What the heavy and light chains meet on a DUF6894 domain

The surface covered here belongs to the DUF6894 domain-containing protein from Rhizobium sp. BG4, and it mixes greasy and charged patches. F5 and F12 lie on its strands, with the acidic residues E14 and D16 close by. A helix offers R37, E38, M39, A41 and E42, then runs out through L43 and V44, and L74 lies near the chain's end. The binder is an antibody Fv, one heavy and one light variable domain. In the starting model the heavy chain covers the strands and much of the helix, while the light chain covers the helix's far side and L74.

Nothing here was tested at the bench: the structures are computed, and so is every effect on binding.

Target sequence: MRYFFNVKSEAFDEIDKEGSDFPDVAAAHQEAVRSAREMVAELVLNDDRIDGMRYEIADEANEVVATVWFRDVLKLD

Starting binder, heavy chain then light chain: VH: QVQLVQSGAEVKKPGASVKVSCKASGYTSTFYITSWVRQAPGQGLEWMGVITSNGNTNYAQKLQGRVTMTTDTSTSTAYMELRSLRSDDTAVYYCARFDRHSGLVWGQGTTVTVSS VL: DIQMTQSPSSLSASVGDRVTITCRASEDVDSLLSWYQQKPGKAPKLLIYAAIFLRTGVPSRFSGSGSGTDFTLTISSLQPEDFATYYCQQKKSSGTFGQGTKLEIK

The predicted pose of the binder on its target:
Amino acid sequence: MRYFFNVKSEAFDEIDKEGSDFPDVAAAHQEAVRSAREMVAELVLNDDRIDGMRYEIADEANEVVATVWFRDVLKLD
Amino acid sequence: QVQLVQSGAEVKKPGASVKVSCKASGYTSTFYITSWVRQAPGQGLEWMGVITSNGNTNYAQKLQGRVTMTTDTSTSTAYMELRSLRSDDTAVYYCARFDRHSGLVWGQGTTVTVSS
Amino acid sequence: DIQMTQSPSSLSASVGDRVTITCRASEDVDSLLSWYQQKPGKAPKLLIYAAIFLRTGVPSRFSGSGSGTDFTLTISSLQPEDFATYYCQQKKSSGTFGQGTKLEIK
Repeated sequence: MRYFFNVKSEAFDEIDKEGSDFPDVAAAHQEAVRSAREMVAELVLNDDRIDGMRYEIADEANEVVATVWFRDVLKLD
Repeated sequence: QVQLVQSGAEVKKPGASVKVSCKASGYTSTFYITSWVRQAPGQGLEWMGVITSNGNTNYAQKLQGRVTMTTDTSTSTAYMELRSLRSDDTAVYYCARFDRHSGLVWGQGTTVTVSS
Repeated sequence: DIQMTQSPSSLSASVGDRVTITCRASEDVDSLLSWYQQKPGKAPKLLIYAAIFLRTGVPSRFSGSGSGTDFTLTISSLQPEDFATYYCQQKKSSGTFGQGTKLEIK
């Protein structure tokens, strides 16, 4: 199934027009966590900006099926 | 896969400006982050700043007021302009771009020489 | 102004050795620390992001540890291609690099 990794924050919304194929939501969520960790490591944005940033994973019906907050991905074990 | 190509070497006099370009070939992402880093001869790496594809910037404090970073998403090109050049701005200038598809990719570097 | 201090500034080692390089931040940077490898005349190459995560395609002999102010890069069994200069970079506030560690063949 195809999932879309939209980047959301209070300052902007970036729609993932390409998407990527995964067997299920759990696999898409796992990739979103991995990708968010790398993206946070590349964002040199101070303070509150990262607190509001997240992936909203949408399906082909444009329904949000998972959310990954960037502030949370560096504290996962 | 994605390759970053920077503009050619430049020789400048003190007080001039330089604008280095960094063009991504291959894939275009809707959200990406471009960082600029420089390295003076025989020295370590120095962070200059970052710009997101939607135009948000964060500059190194010592360069604040002298540097401007811009992006042109229609050509997948980022720009770094450094003004009021001094001899200690002589360095290799690198761009690095991150997106979720390609990861972090570096340009080949642009040598800028500032001499009287 | 977060300063990053690497130790040692240089070292000599043989192929097969275990090598450890440390980086200390002047203030808490959480886990927002990256490790890079740079060879002469080349752009830096990302090895480790967020202190402990190995970038895709980087050999598993590289590992990172630490959080807060004290960080370590380890190469478990040195290979000929690992002789290079290594940099840490914090990304919590600005993007300060350490001064570098030159790893040379013994």

Residues are numbered sequentially along each chain, not by an antibody scheme. Each round changes one residue in the best design so far and is judged against that design.

Round 1 asks about heavy L104 in CDR-H3, which rests against the target's E42. What happens with the mutation heavy L104->R?

Prediction: binding is predicted to stay about the same, so L104 remains. R104 still lies against E42 and adds a salt bridge to it, but light L32 loses its contact with L74. Perhaps the new charge pair only makes up for what is lost.

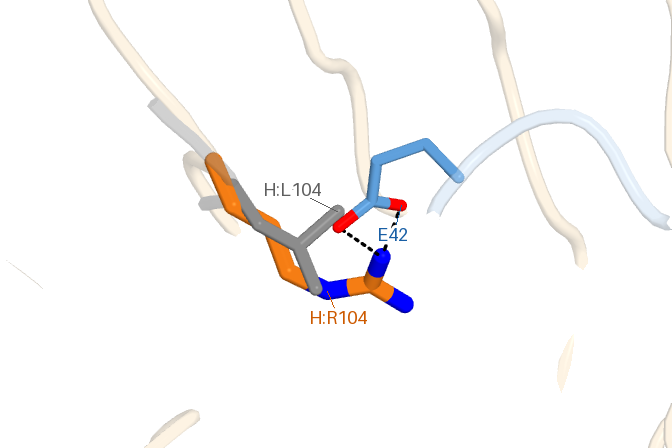
Heavy L104->R beside target E42, with the old side chain in gray, the new one in orange and the target in blue. In every panel, a dashed line is a polar contact in that particular model; the discussion ignores those that don't recur across predictions.

Round 2 moves to light S94 in CDR-L3, which only grazes the target's V44. Does a greasy side chain do more there, as in light S94->V?

Prediction: little changes, and the mutation is predicted neither to boost nor to diminish binding. S94 stays. V94 also just grazes V44, so the swap probably has too little contact to matter.

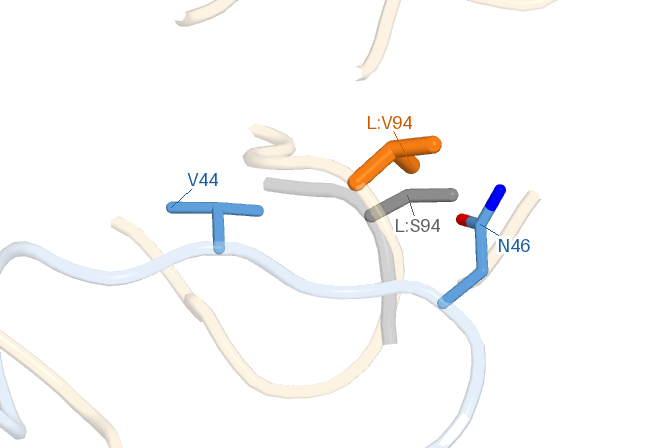
Light S94->V, shown with target V44 and N46.

Round 3 takes the neighboring light K92, also in CDR-L3, which makes slight contact with the target's N46. Is its long, positive side chain needed, or will light K92->N do?

Prediction: the two are predicted to bind about equally well, and K92 is kept. N92 brushes L45 instead of N46. Neither side chain has much hold on the target, which likely explains the small effect.

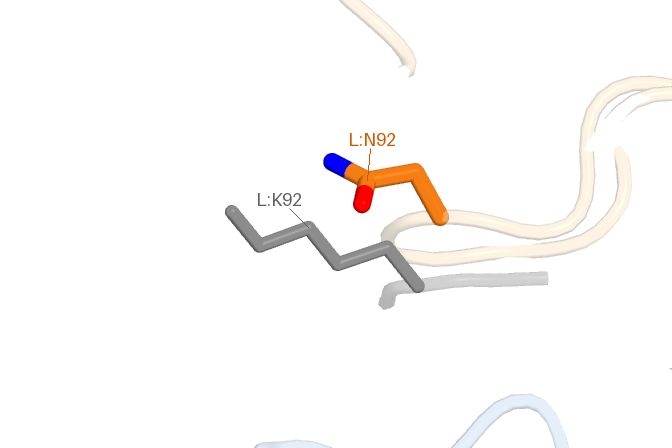
Light K92->N, with no target residue close enough to be drawn.

Round 4 turns to heavy T52 in CDR-H2, whose contact with the target's L43 is faint. What does the mutation heavy T52->I do?

Prediction: it is predicted to boost binding, and I52 is carried forward into the best design so far. I52 now sits firmly against L43. A larger, nonpolar side chain plausibly suits a leucine better than threonine does.

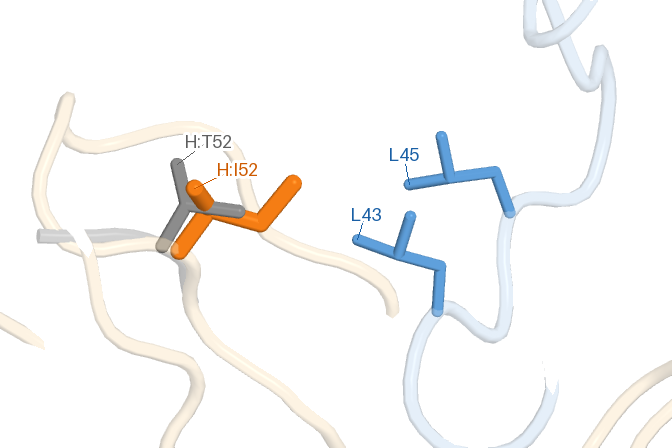
Heavy T52->I, shown with target L43 and L45.

Round 5 looks at heavy N58, another CDR-H2 residue, which lies against the target's N46. Can a nonpolar residue replace it, as in heavy N58->L?

Prediction: binding is predicted to hold about level, so N58 stays. L58 touches both V44 and N46. On the light chain, L32 reaches L45, Y49 meets A41, and the K91 side chain hydrogen-bonds to the backbone of A41. The contacts don't explain why these additions bring no clear gain.

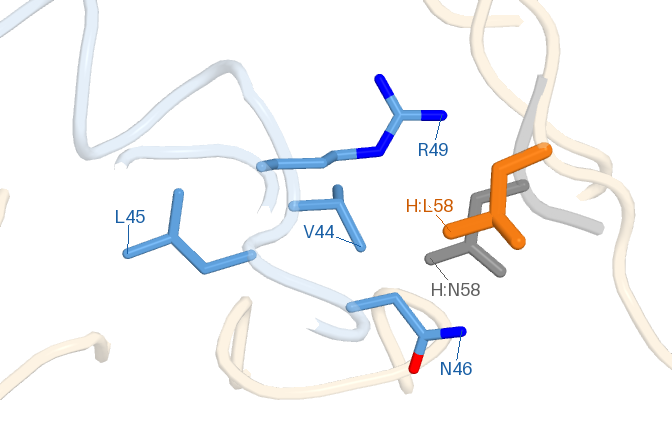
Heavy N58->L, shown with target V44, L45, N46 and R49.

Round 6 concerns heavy R100 in CDR-H3. It lies against the target's F5 and Y55, forms a salt bridge with D16 and hydrogen-bonds to S20. What if all that is traded for an aromatic ring, heavy R100->F?

Prediction: the trade is predicted to boost binding, and F100 joins I52 in the best design so far. F100 touches F5, E31, S35 and Y55, while the neighboring heavy H101 now hydrogen-bonds to D16 and also contacts E18. An aromatic side chain probably suits the F5 and Y55 surroundings, and H101 keeps a polar link to D16.

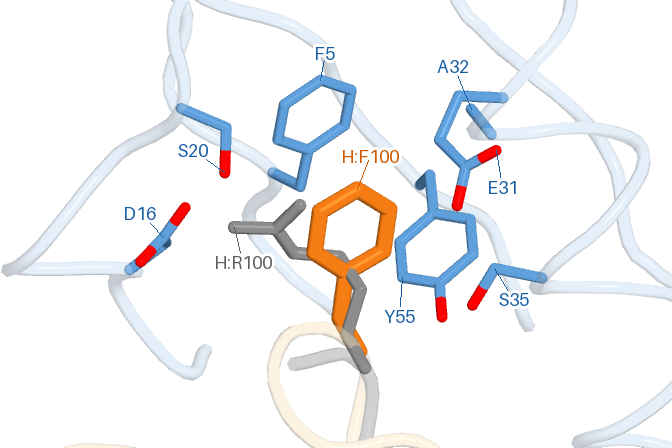
Heavy R100->F, shown with target F5, D16, S20, E31, A32, S35 and Y55.

Round 7 goes to heavy I33 in CDR-H1, which nestles against the target's E42 and L43. How much does that side chain matter, if heavy I33->G removes it?

Prediction: the mutation is predicted to diminish binding severely, and I33 stays. G33 has no steady contact with the target. Heavy I52 also loses L43, F100 loses E31, and T30 loses a hydrogen bond to E14. New contacts, including a salt bridge from light R55 to E38, do not make up for this. The likely reason is that glycine has no side chain to fill the space.

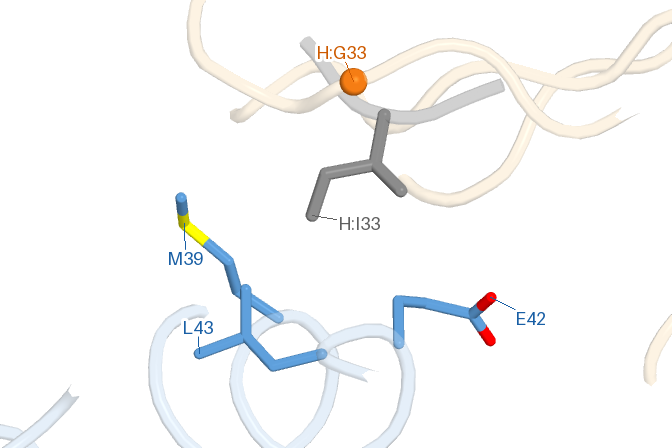
Heavy I33->G, shown with target M39, E42 and L43.

Round 8 returns to heavy I52 in CDR-H2, now resting on the target's L43. Is anything lost by going back, heavy I52->T?

Prediction: binding is predicted to be about the same either way, and I52 is retained. T52 only skims L43, and heavy T30 loses its hydrogen bond to E14. Since the opposite swap looked helpful earlier, the value of isoleucine here is best seen as modest and uncertain.

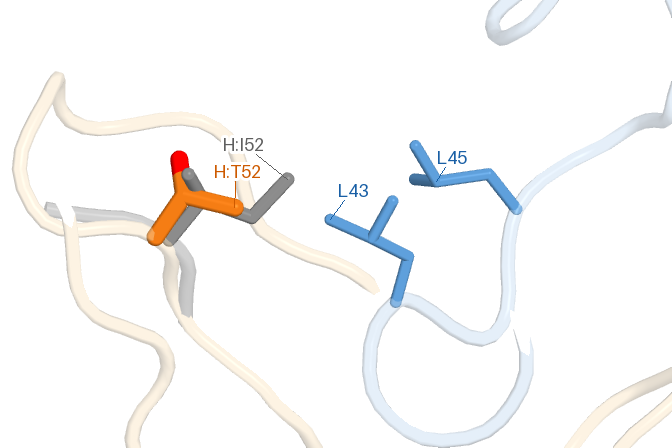
Heavy I52->T, shown with target L43 and L45.

Round 9 revisits heavy F100 in CDR-H3, which touches the target's F5, E31, S35 and Y55. Would a ring carrying a hydroxyl serve as well, heavy F100->Y?

Prediction: tyrosine is predicted to diminish binding, so F100 stays. Y100 keeps F5 and S35 but gives up E31 and Y55. Nearby, heavy H101 loses its hydrogen bond to S20 and its contact with D16. The added polar group may be unwelcome in this spot.

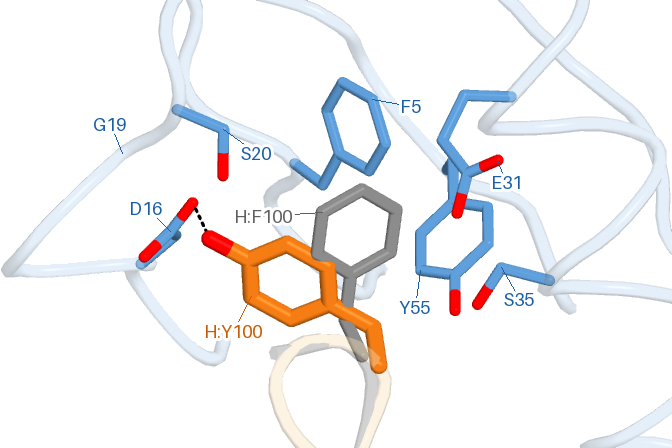
Heavy F100->Y, shown with target F5, D16, G19, S20, E31, S35 and Y55.

Round 10 picks light D30 in CDR-L1, which has no steady contact with the target. What does a large aromatic side chain do there, light D30->W?

Prediction: it is predicted to boost binding, and W30 is carried forward beside I52 and F100. W30 lies over the target's L76 and D77. Light K92 and N46 now share a backbone-to-backbone hydrogen bond, and light S93 hydrogen-bonds to N46 as well. Size is the likely advantage: tryptophan covers a part of the target's tail that aspartate did not.

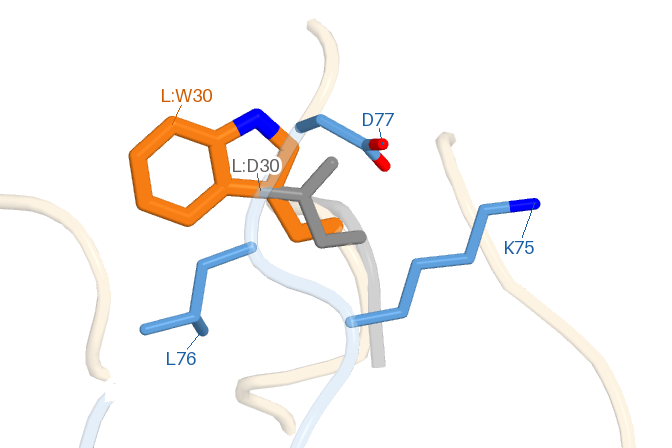
Light D30->W, shown with target K75, L76 and D77.

Round 11 tries heavy N54 in CDR-H2, which has light contact with the target's F12. Does a second ring help beside that phenylalanine, heavy N54->W?

Prediction: the mutation is predicted to diminish binding, and N54 stays. W54 does settle on F12, and light K91 gains contact with E42 and V44. Yet light L32 loses A41, light Y49 loses a hydrogen bond to R34, and the backbone link between light K92 and N46 disappears. The bulky ring may cost more elsewhere than it earns locally.

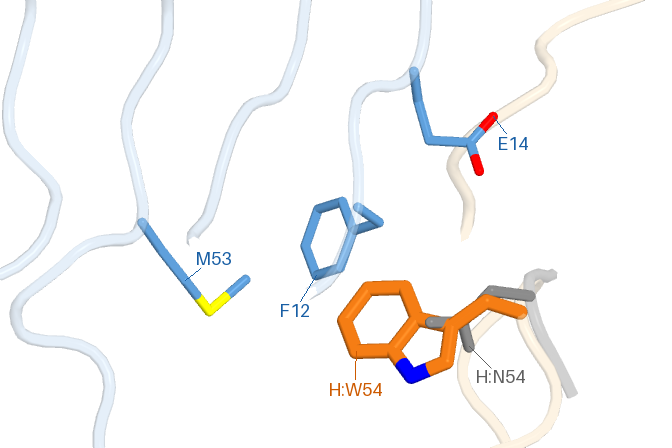
Heavy N54->W, shown with target F12, E14 and M53.

Round 12 examines light S93 in CDR-L3, which hydrogen-bonds to the target's N46. Can a bigger polar side chain take over, light S93->H?

Prediction: no clear difference is predicted in binding, so S93 remains. H93 lies against N46 in place of the hydrogen bond. Both side chains are polar and both meet N46, which may be why they come out alike.

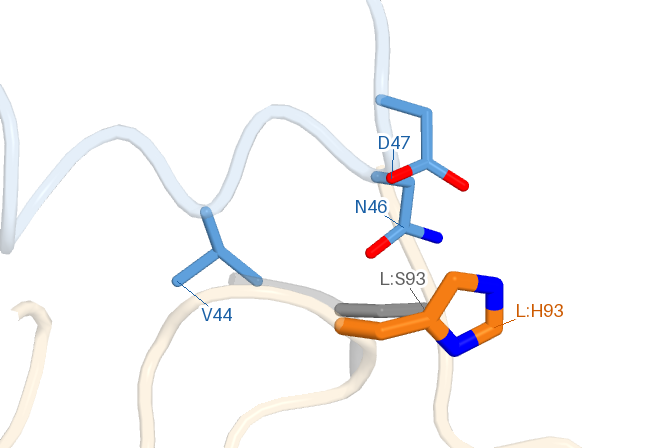
Light S93->H, shown with target V44, N46 and D47.

Round 13 considers light S31 in CDR-L1, which just reaches the target's K75. What follows from a long, positive side chain, light S31->R?

Prediction: arginine is predicted to diminish binding, and S31 is kept. R31 gets no better hold on K75, light W30 loses D77, and the backbone link between light K92 and N46 is gone. Arginine and lysine are both positively charged, so repulsion is a plausible cause.

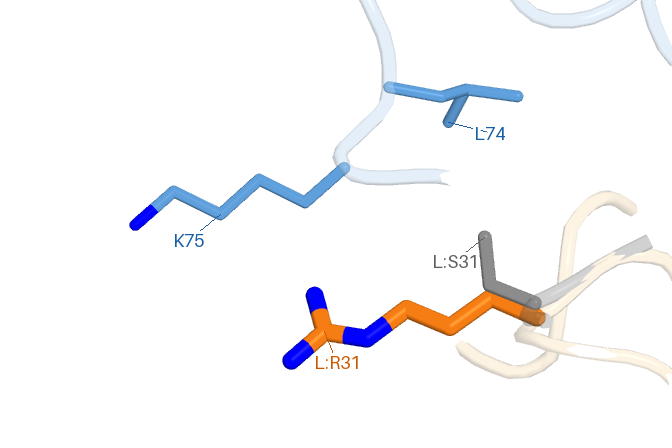
Light S31->R, shown with target L74 and K75.

Round 14 comes back to light S94 in CDR-L3, whose backbone now hydrogen-bonds to the target's N46. Is threonine, a slightly larger polar residue, any different, light S94->T?

Prediction: binding is predicted to remain much as it was, and S94 stays. T94 has only faint contact with V44 and N46, without the listed hydrogen bond. As with valine earlier, the side chain here seems to carry little weight.

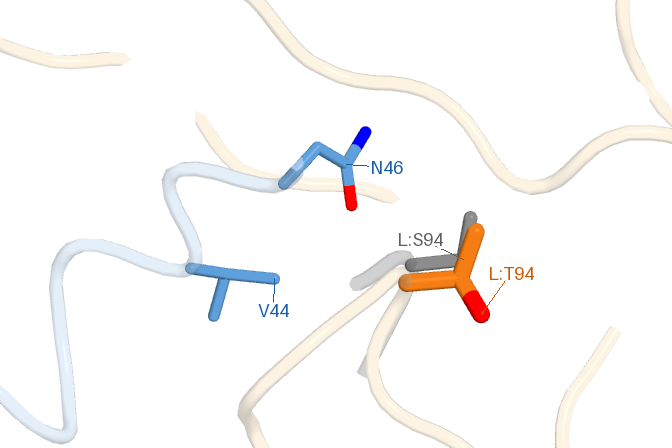
Light S94->T, shown with target V44 and N46.

Round 15 tests light W30 in CDR-L1, which covers the target's L76 and D77. What if that side chain is taken away, light W30->G?

Prediction: its removal is predicted to diminish binding, so W30 is kept. G30 merely grazes D77. Light S31 gains a hydrogen bond to the backbone of K75, but light K92 and S93 both lose theirs to N46. Losing the large ring is the likely cause, in keeping with the earlier change from aspartate.

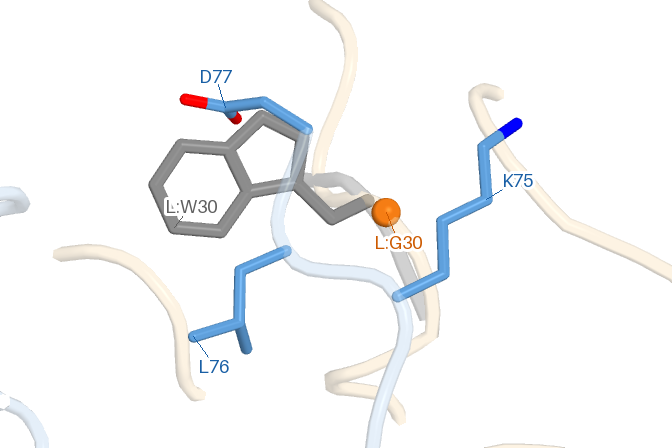
Light W30->G, shown with target K75, L76 and D77.

Round 16 addresses heavy F31 in CDR-H1, which sits among the target's V7, F12, E14 and M39. With an acidic residue nearby, how does a positive one fare, heavy F31->R?

Prediction: the mutation is predicted to diminish binding greatly, and F31 stays. The modelled pose shifts. R31 still touches F12, forms a salt bridge with D48, and hydrogen-bonds to E14 through its backbone. Its contacts with V7 and M39 are gone, and heavy W47 loses V44. A charged side chain is probably a poor replacement for an aromatic one among these greasy residues.

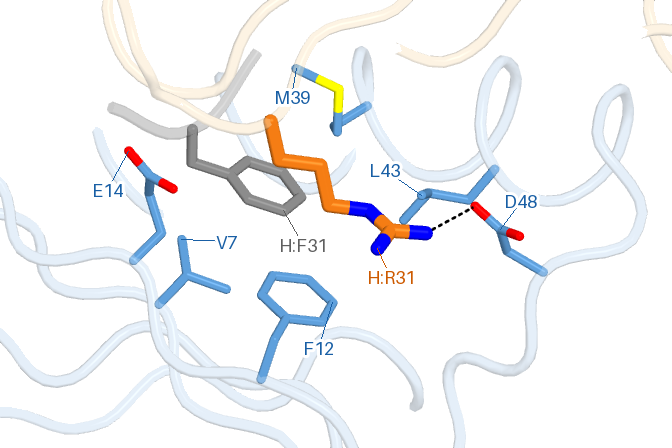
Heavy F31->R, shown with target V7, F12, E14, M39, L43 and D48.

Round 17 asks about light L32 in CDR-L1, which lies against the target's A41 and L76. Is there room for a ring, light L32->Y?

Prediction: tyrosine is predicted to diminish binding by a wide margin, and L32 is kept. Y32 meets V40 and L74 instead. Light W30 loses D77, light Y49 loses its hydrogen bond to R34, and the backbone link from light K92 to N46 breaks. The larger, more polar side chain may not fit where leucine does.

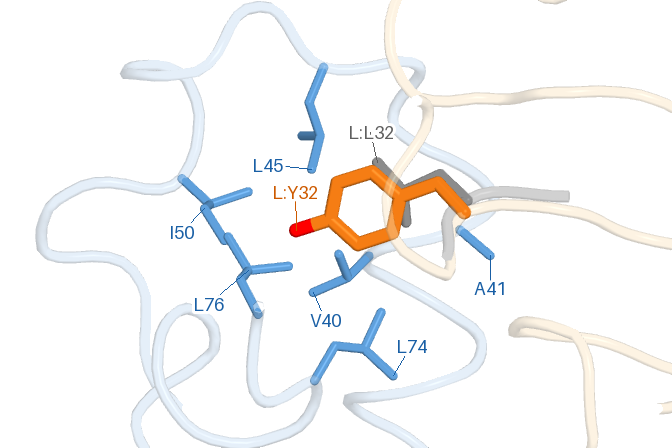
Light L32->Y, shown with target V40, A41, L45, I50, L74 and L76.

The best design overall therefore carries three mutations, heavy T52->I, heavy R100->F and light D30->W, and is predicted to bind far better than the starting design.

Final binder, heavy chain then light chain: VH: QVQLVQSGAEVKKPGASVKVSCKASGYTSTFYITSWVRQAPGQGLEWMGVIISNGNTNYAQKLQGRVTMTTDTSTSTAYMELRSLRSDDTAVYYCARFDFHSGLVWGQGTTVTVSS VL: DIQMTQSPSSLSASVGDRVTITCRASEDVWSLLSWYQQKPGKAPKLLIYAAIFLRTGVPSRFSGSGSGTDFTLTISSLQPEDFATYYCQQKKSSGTFGQGTKLEIK

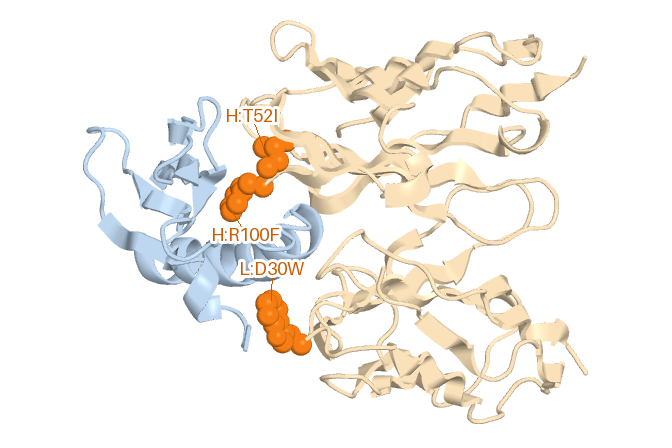
The whole final complex, with the target in pale blue, the binder in pale orange, and the side chains that differ from the start as orange spheres.

What does this target want from a binder? The predictions favor nonpolar side chains at the center. Heavy F31 should stay aromatic against V7, F12 and M39, since arginine fares very badly there. Heavy I33 needs a real side chain against E42 and L43, and light L32 does far better as leucine than as tyrosine. At heavy 100, phenylalanine beside F5 and Y55 is favored over both arginine and tyrosine. At light 30, tryptophan over L76 and D77 is favored over aspartate and glycine. Isoleucine at heavy 52 is a reasonable choice against L43, though the two rounds there disagree on how much it matters.

Other positions are more forgiving: heavy 58 and 104, and light 92, 93 and 94, accept the changes tried with little predicted effect. The predictions advise against tryptophan at heavy 54, even though it touches F12, and against arginine at light 31, close to K75. An added contact or salt bridge is no guarantee of a gain, so the rest of the interface must be checked too.